# Mutating a minibinder against an Actinomycetes fibronectin type-III domain

The target is a fibronectin type-III domain-containing protein from an Actinomycetes bacterium.

Target sequence: MWALGKYSIQTCWNPLVPVQGKTNRYRAYVYVAGTNTRVASCKGSASDIGCVVKGGGGKLSASTDYDVRVRARVQIAPRQVFWSLYTDPVRVTTAP

Starting minibinder: SNEVAKEIFTKASWEDIREVLTKAIEEFDKIGADADFNFSMQEDGSIKIRVKAKGKASVKEMEQIISKMQKELEARQ

Predicted structure:
């Protein structure tokens, strides 16, 4: 992960291969650094390895630290879905 | 509002993709469009970038930015 500017963060992840079922989507979440305060997110399809989080409209601030975490939605049967654990957070600082 | 969705395929490095996207985000903001970007890895090792742009900007303006992105990435591979 790294900042694309004052208000955007490029997220990335390694594909999750679950023991059972199939990953059908990903979601990357941005938190105020060191907190559980979620400020923005972006979604990816099952084949994606990243998406860009846009913080326009005041969601993200310049020169500010954020933590990025990713999880996958896994479908093991037609009506049986769950979200994976979050990845360990990755610290990102937005541009000045 | 108008909407454009395009796919770009590139073998450029992640560093080059970052640089091209940084400029593209600025260009979309300048015309008042909101753009989303998603990345996937192809079997041949290339990166597919899915770009969705939406806003009051014309389809032509948004497509011109996406076309410029593609040309810049091609020049870097």
């Amino acid at each position: 992960m790294w900042a694309l500017g004052k208000y955007s963060i490029q997220t990335c992840w390694n594909p999750l291969v679950p023991v059972q079922g199939k990953t059908n989507r990903y979601r990357a979440y941005v938190y105020v650094a060191g907190t559980n305060t979620r400020v923005a997110s972006c979604k990816g399809s099952a084949s994606d390895i990243g998406c860009v989080v846009k913080g326009g409209g005041g969601k993200l601030s310049a020169s500010t630290d954020y933590d990025v975490r990713v999880r996958a939605r896994v479908q093991i049967a037609p009506r049986q879905v769950f979200w994976s654990l979050y990845t360990d957070p990755v610290r990102v600082t937005t541009a000045p | 509002s108008n909407e454009v969705a395009k796919e770009i395929f590139t073998k450029a490095s992640w560093e080059d993709i970052r640089e091209v996207l940084t400029k593209a985000i600025e260009e979309f903001d300048k015309i008042g469009a909101d753009a989303d970007f998603n990345f996937s890895m192809q079997e041949d090792g290339s990166i597919k970038i899915r770009v969705k742009a939406k806003g009051k900007a014309s389809v032509k303006e948004m497509e011109q930015i996406i076309s410029k992105m593609q040309k810049e990435l091609e020049a870097r591979q």

Every structure and every change in binding described here is predicted by a computational model, not measured.

## Round 1: R18K

Per the model, R18K probably lowers affinity for the target sharply. Arg18, on the binder's first helix, lies against the target's Trp2 and Leu4. Lysine keeps the positive charge and a long hydrocarbon stem, yet the variant cannot be docked with confidence. The contacts don't explain so large an effect.

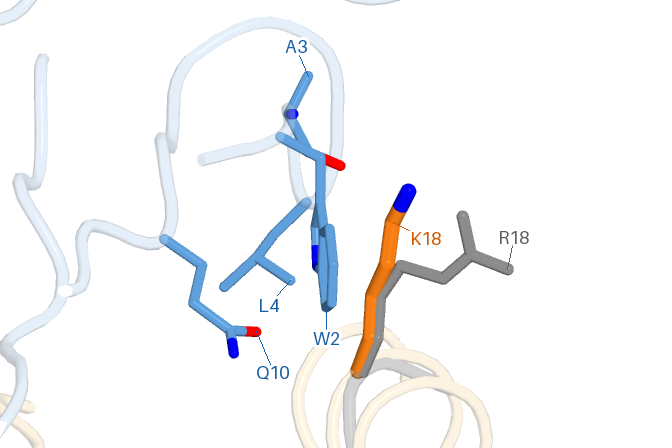
R18K overlaid on the earlier pose near target Trp2, Leu4 and Gln10, with the old side chain gray, the new one orange and target residues blue. Here and below, any dashes link polar atoms that lie close in one sampled model; the text follows the consensus of the predictions, so the two can differ.

## Round 2: I17Q

Of the baseline and the I17Q variant, the better predicted binder is the variant. Neither isoleucine nor glutamine at this first-helix position makes a lasting contact with the target, and the binder's Trp14 even loses its packing on target Trp2. Any benefit is presumably indirect, perhaps through how the helix sits. I17Q joins the baseline.

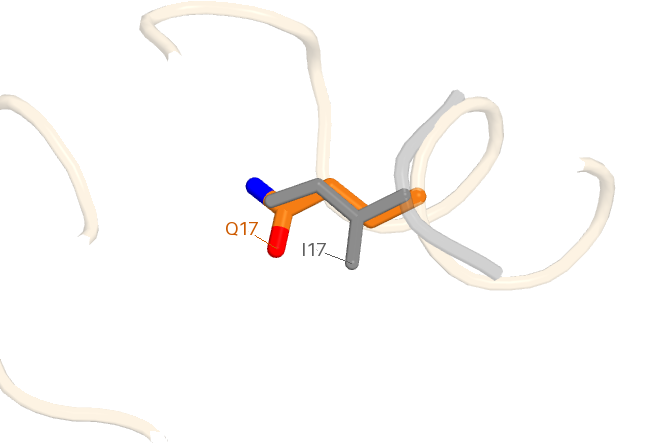
I17Q, with no target residue close enough to be drawn.

## Round 3: F37L and F39W

The flag on F37L with F39W is a possible large affinity loss. Both positions lie on the binder's second strand, which pairs with the target through backbone hydrogen bonds. Phe37 rests on target Val52, while Phe39 covers target Gln10, Gly50, Cys51 and Val52. With one ring removed and the other enlarged, no reliable complex emerges. Either change could be responsible.

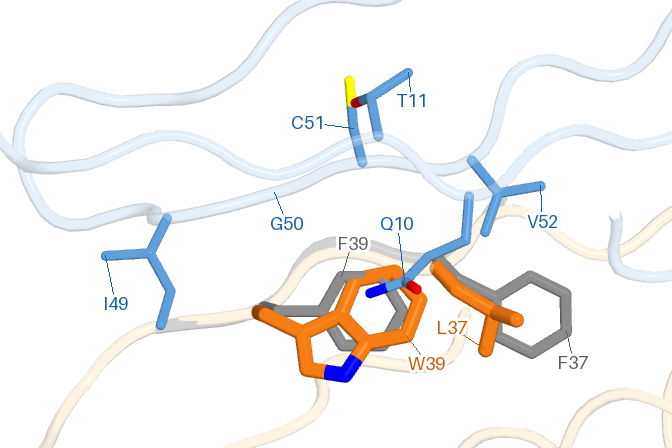
F37L and F39W beside target Gln10 and the stretch from Ile49 to Val52.

## Round 4: R18K and M41R

According to the model, R18K with M41R probably boosts affinity. The binder's Lys18 lies on target Trp2 and Leu4 as arginine did, and Arg41, on the second strand, takes over methionine's packing on target Ile49. Elsewhere, binder Trp14 regains Trp2, while binder Thr22 loses its hydrogen bond to the Leu4 backbone.

R18K fared badly alone in round 1, so its effect seems to depend on context, which now includes both Gln17 and Arg41. Neither new mutation can take sole credit, and both are carried forward.

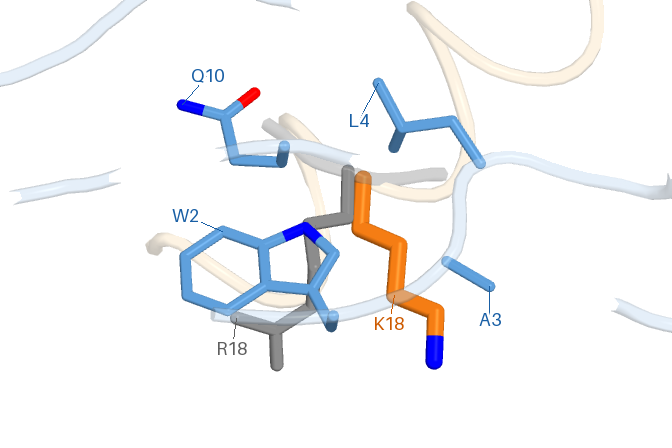
R18K beside target Trp2, Ala3, Leu4 and Gln10.

## Round 5: F39Y and R50K

Between the baseline and the F39Y/R50K variant, the baseline is predicted to bind far better. The binder's Tyr39 keeps the backbone hydrogen bonds to target Ile49 and Gly50 but loses contact with Cys51. Lys50, on the third strand, preserves the salt bridge to target Asp48, and binder Thr22 recovers its hydrogen bond. The added hydroxyl may fit poorly, or lysine may be a weaker partner than arginine; this pair cannot tell us which.

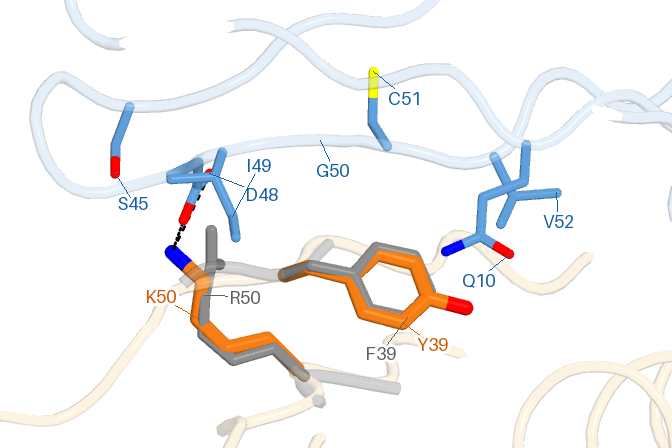
F39Y and R50K near target Gln10 and the stretch from Asp48 to Val52.

## Round 6: R50F

R50F is flagged for a possible steep drop in affinity. The binder's Arg50 forms a salt bridge with Asp48, in a target loop, and with phenylalanine the model finds no convincing binding mode. An uncharged ring cannot replace that pairing, which suggests the bridge helps hold the binder in place.

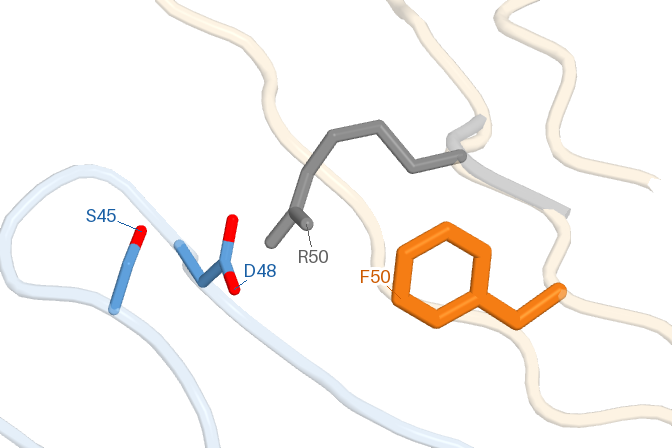
R50F overlaid on the earlier pose, near target Ser45 and Asp48.

## Round 7: T22G and F39A

The model suggests that T22G with F39A greatly weakens binding. On the binder's helix, Gly22 only grazes target Leu4, where threonine sat against it. Ala39 keeps the backbone hydrogen bonds but gives up all the ring's packing on target Gln10 and Gly50 through Val52. Strand pairing alone appears insufficient, though glycine may also loosen the helix, and the two effects aren't separated.

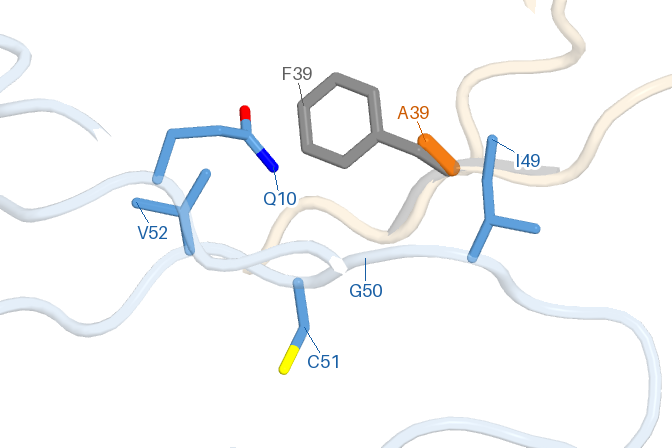
F39A beside target Gln10, Gly50, Cys51 and Val52.

## Round 8: I25A

Set against the I25A variant, the baseline is the better predicted binder by a wide margin. Ile25 joins the binder's Lys18, Leu21 and Thr22 around target Leu4. With alanine there, the binder has no dependable placement. A methyl group is probably too short to cover the leucine, and may leave a gap in the binder's own packing.

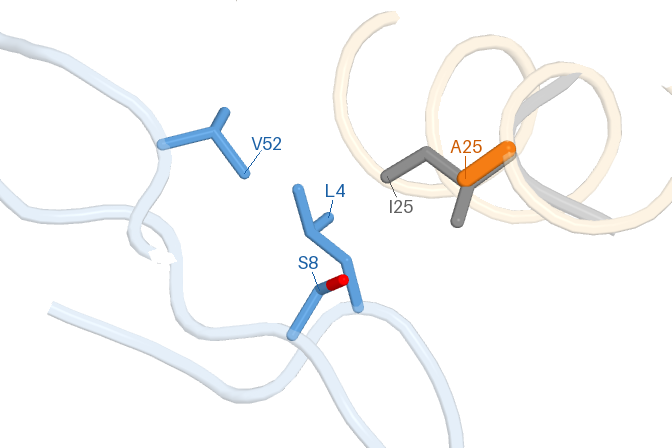
I25A overlaid on the earlier pose, near target Leu4, Ser8 and Val52.

## Round 9: L21E and T22F

L21E with T22F draws a flag for a possible major affinity loss. Both original helix residues touch target Leu4, and the double mutant yields no trustworthy complex. Glutamate brings a charge to a greasy contact, while phenylalanine adds considerable bulk next door. Either could disrupt the fit.

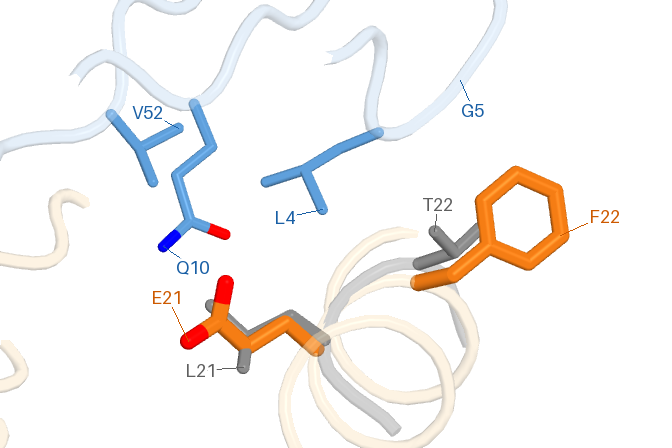
L21E and T22F near target Leu4, Gly5, Gln10 and Val52.

## Round 10: A33P

In the model, A33P probably cuts affinity substantially. Ala33, on the binder's second strand, only brushes target Lys54, and proline makes no stable contact. Farther along, binder Arg41 comes off target Ile49, although binder Thr22 regains its hydrogen bond. Proline restricts the backbone and has no amide hydrogen, so it may distort the strand that pairs with the target.

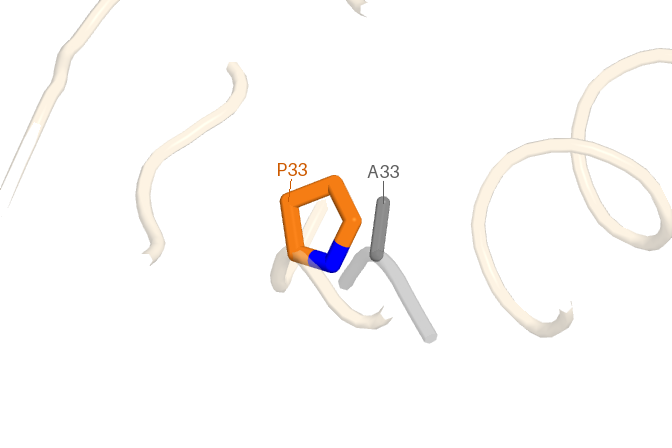
A33P, with no target residue near enough to be shown.

## Round 11: L21K and N38Q

Of the baseline and the L21K/N38Q variant, the baseline is expected to bind much more tightly. The binder's Leu21 sits on target Leu4, and its Asn38 hydrogen bonds to target Asp48 and the Lys43 backbone. The variant's position on the target is uncertain. A charge at 21 again accompanies a loss, but the longer glutamine could also misplace the amide at 38.

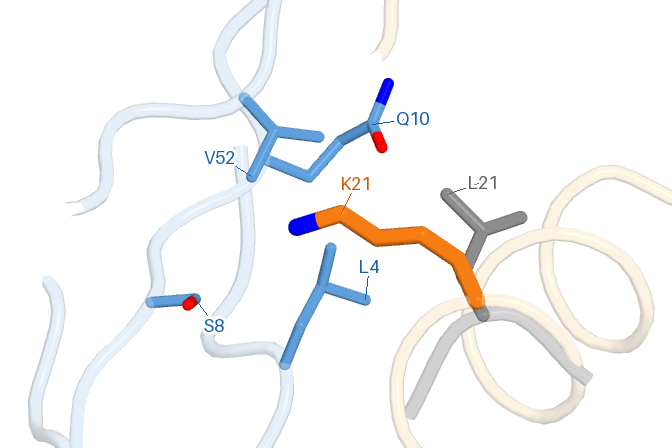
L21K overlaid on the earlier pose, near target Leu4, Ser8, Gln10 and Val52.

## Round 12: K18M

The flag on K18M is a possible large loss of affinity. The binder's Lys18 lies across target Trp2 and Leu4, whereas methionine leaves both and settles against Gln10. Binder Thr22 slips off Leu4 too. Methionine is nearly as long as lysine, so length alone seems insufficient. A positive tip may help keep the side chain beside the tryptophan ring.

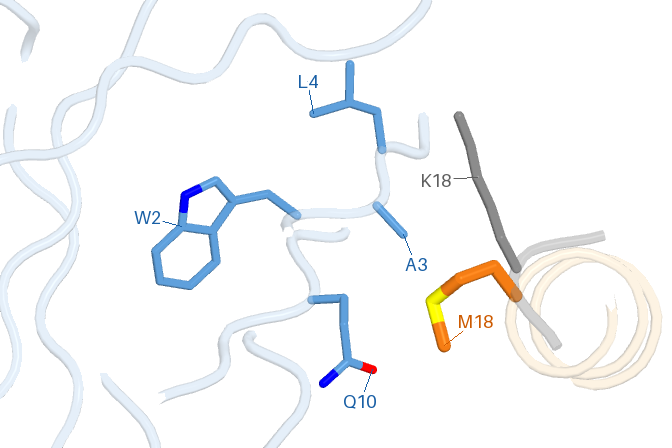
K18M beside target Trp2, Leu4 and Gln10.

## Round 13: K18N

Per the model, K18N probably lowers affinity, though less severely than K18M. The binder's Asn18 keeps contact with target Leu4 and adds hydrogen bonds to Gln10 and the Ala3 backbone. However, it loses Trp2, and binder Thr22 again leaves Leu4. The new polar contacts may repay only part of the lost packing.

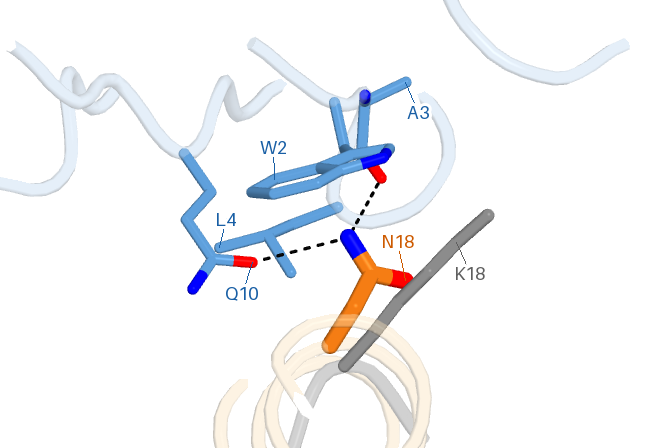
K18N beside target Trp2, Ala3, Leu4 and Gln10.

## Round 14: F37Y

Comparing the baseline with the F37Y variant, the model favors the variant as the stronger binder. The binder's Tyr37 retains both the packing and the backbone hydrogen bonding with target Val52, and nearby binder Asp34 now packs against target Lys54. The hydroxyl has no evident target partner, so the gain may come from a subtle adjustment of the strand. F37Y enters the baseline.

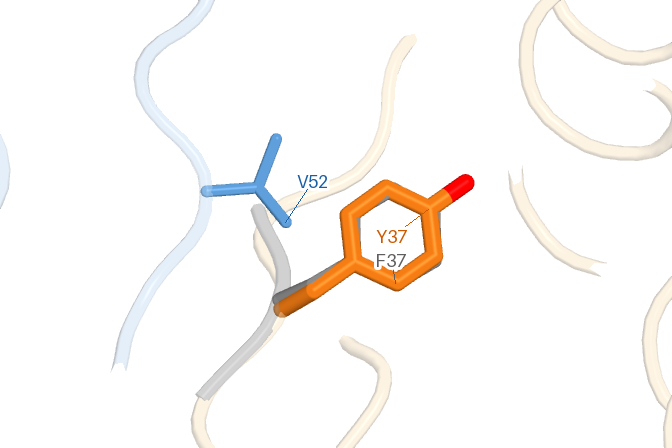
F37Y beside target Val52.

## Round 15: L21F

L21F is flagged for a possible sharp fall in affinity. The binder's Phe21 still touches target Leu4, and binder Thr22 recovers its hydrogen bond to the Leu4 backbone, so the contacts reveal no obvious defect. Together with the charged variants, this suggests that position 21 needs leucine's shape as well as its hydrophobicity.

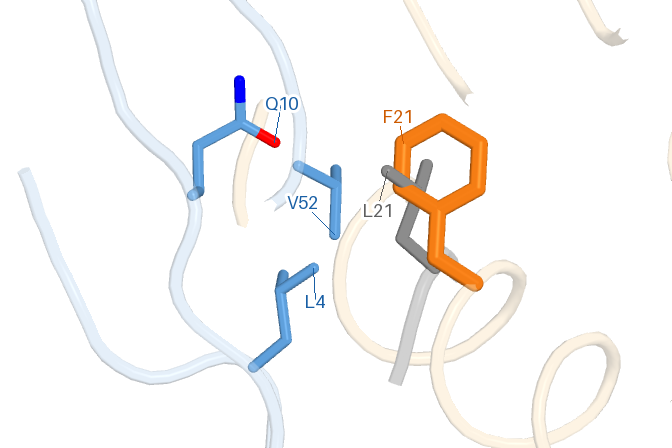
L21F near target Leu4, Gln10 and Val52.

## Round 16: F39N

The model indicates that F39N probably reduces affinity a great deal. The binder's Phe39 spreads over target Gln10, Gly50, Cys51 and Val52, and with asparagine no credible complex forms. Glycine's lack of a side chain leaves room for a flat ring, which a small polar amide likely cannot fill. This time the loss traces to position 39 alone.

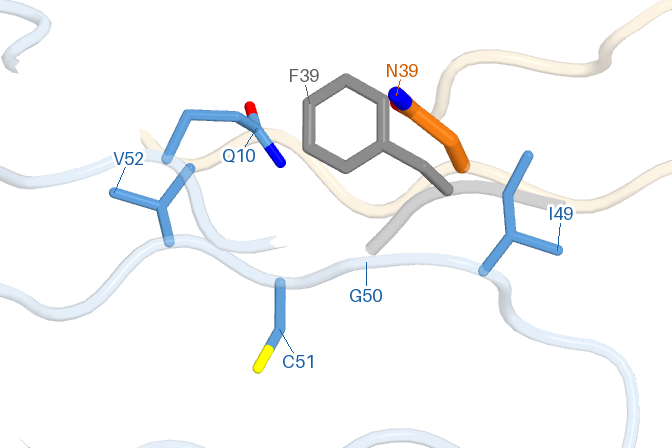
F39N near target Gln10, Gly50, Cys51 and Val52.

## Round 17: T22F

Of the baseline and the T22F variant, the baseline is by far the better predicted binder. The binder's Phe22 keeps threonine's contact with target Leu4 and also reaches Gly5. The extra contact doesn't explain the loss, though the ring may crowd this target loop. T22F is evidently unfavorable even without the L21E that accompanied it in round 9.

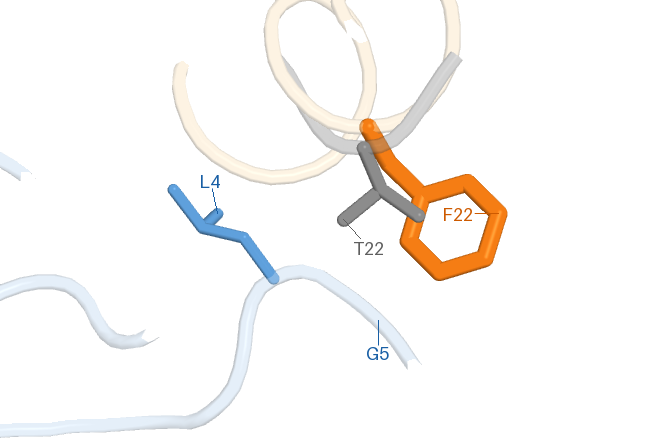
T22F beside target Leu4 and Gly5.

## The final design and what the target wants

The best design is the baseline from round 14, carrying I17Q, R18K, F37Y and M41R. It is predicted to bind far better than the starting minibinder, with a confidently modelled interface.

Final sequence: SNEVAKEIFTKASWEDQKEVLTKAIEEFDKIGADADYNFSRQEDGSIKIRVKAKGKASVKEMEQIISKMQKELEARQ

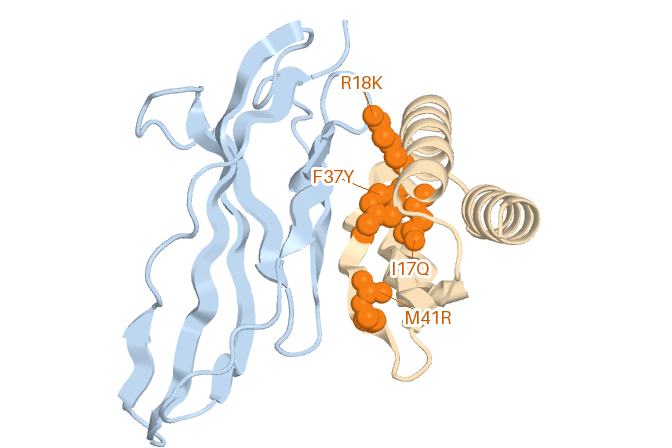
The final complex, with the target pale blue, the binder pale orange and the side chains that differ from the start as orange spheres.

The predictions favor a helix fitted closely around target Leu4. That means leucine at binder position 21, a compact threonine at 22 and a substantial aliphatic side chain such as isoleucine at 25. Binder Trp14 covers target Trp2 and Ile49. Position 18 does best with a long, positive side chain reaching Trp2 and Leu4, although lysine succeeds only alongside Gln17 and Arg41.

They also favor a strand paired with the target's Ile49 to Lys54 stretch. Binder position 39 prefers phenylalanine over every replacement tried, 37 suits tyrosine against target Val52, and 41 accommodates a long side chain on target Ile49. Polar contacts complete the interface: the binder's Asp34 and Asp36 form salt bridges with target Lys54, while its Asn38 and Arg50 engage target Asp48.

The changes to avoid, on these predictions, are rings at binder positions 21 and 22, trimming 25 or 39, proline at 33, and removing the positive charge at 18 or 50. Charges at 21 are also suspect, though tested only alongside other mutations. Added contacts are no guarantee of progress: the binder's Thr22 hydrogen bond reappears in several much poorer variants and is absent from the best design.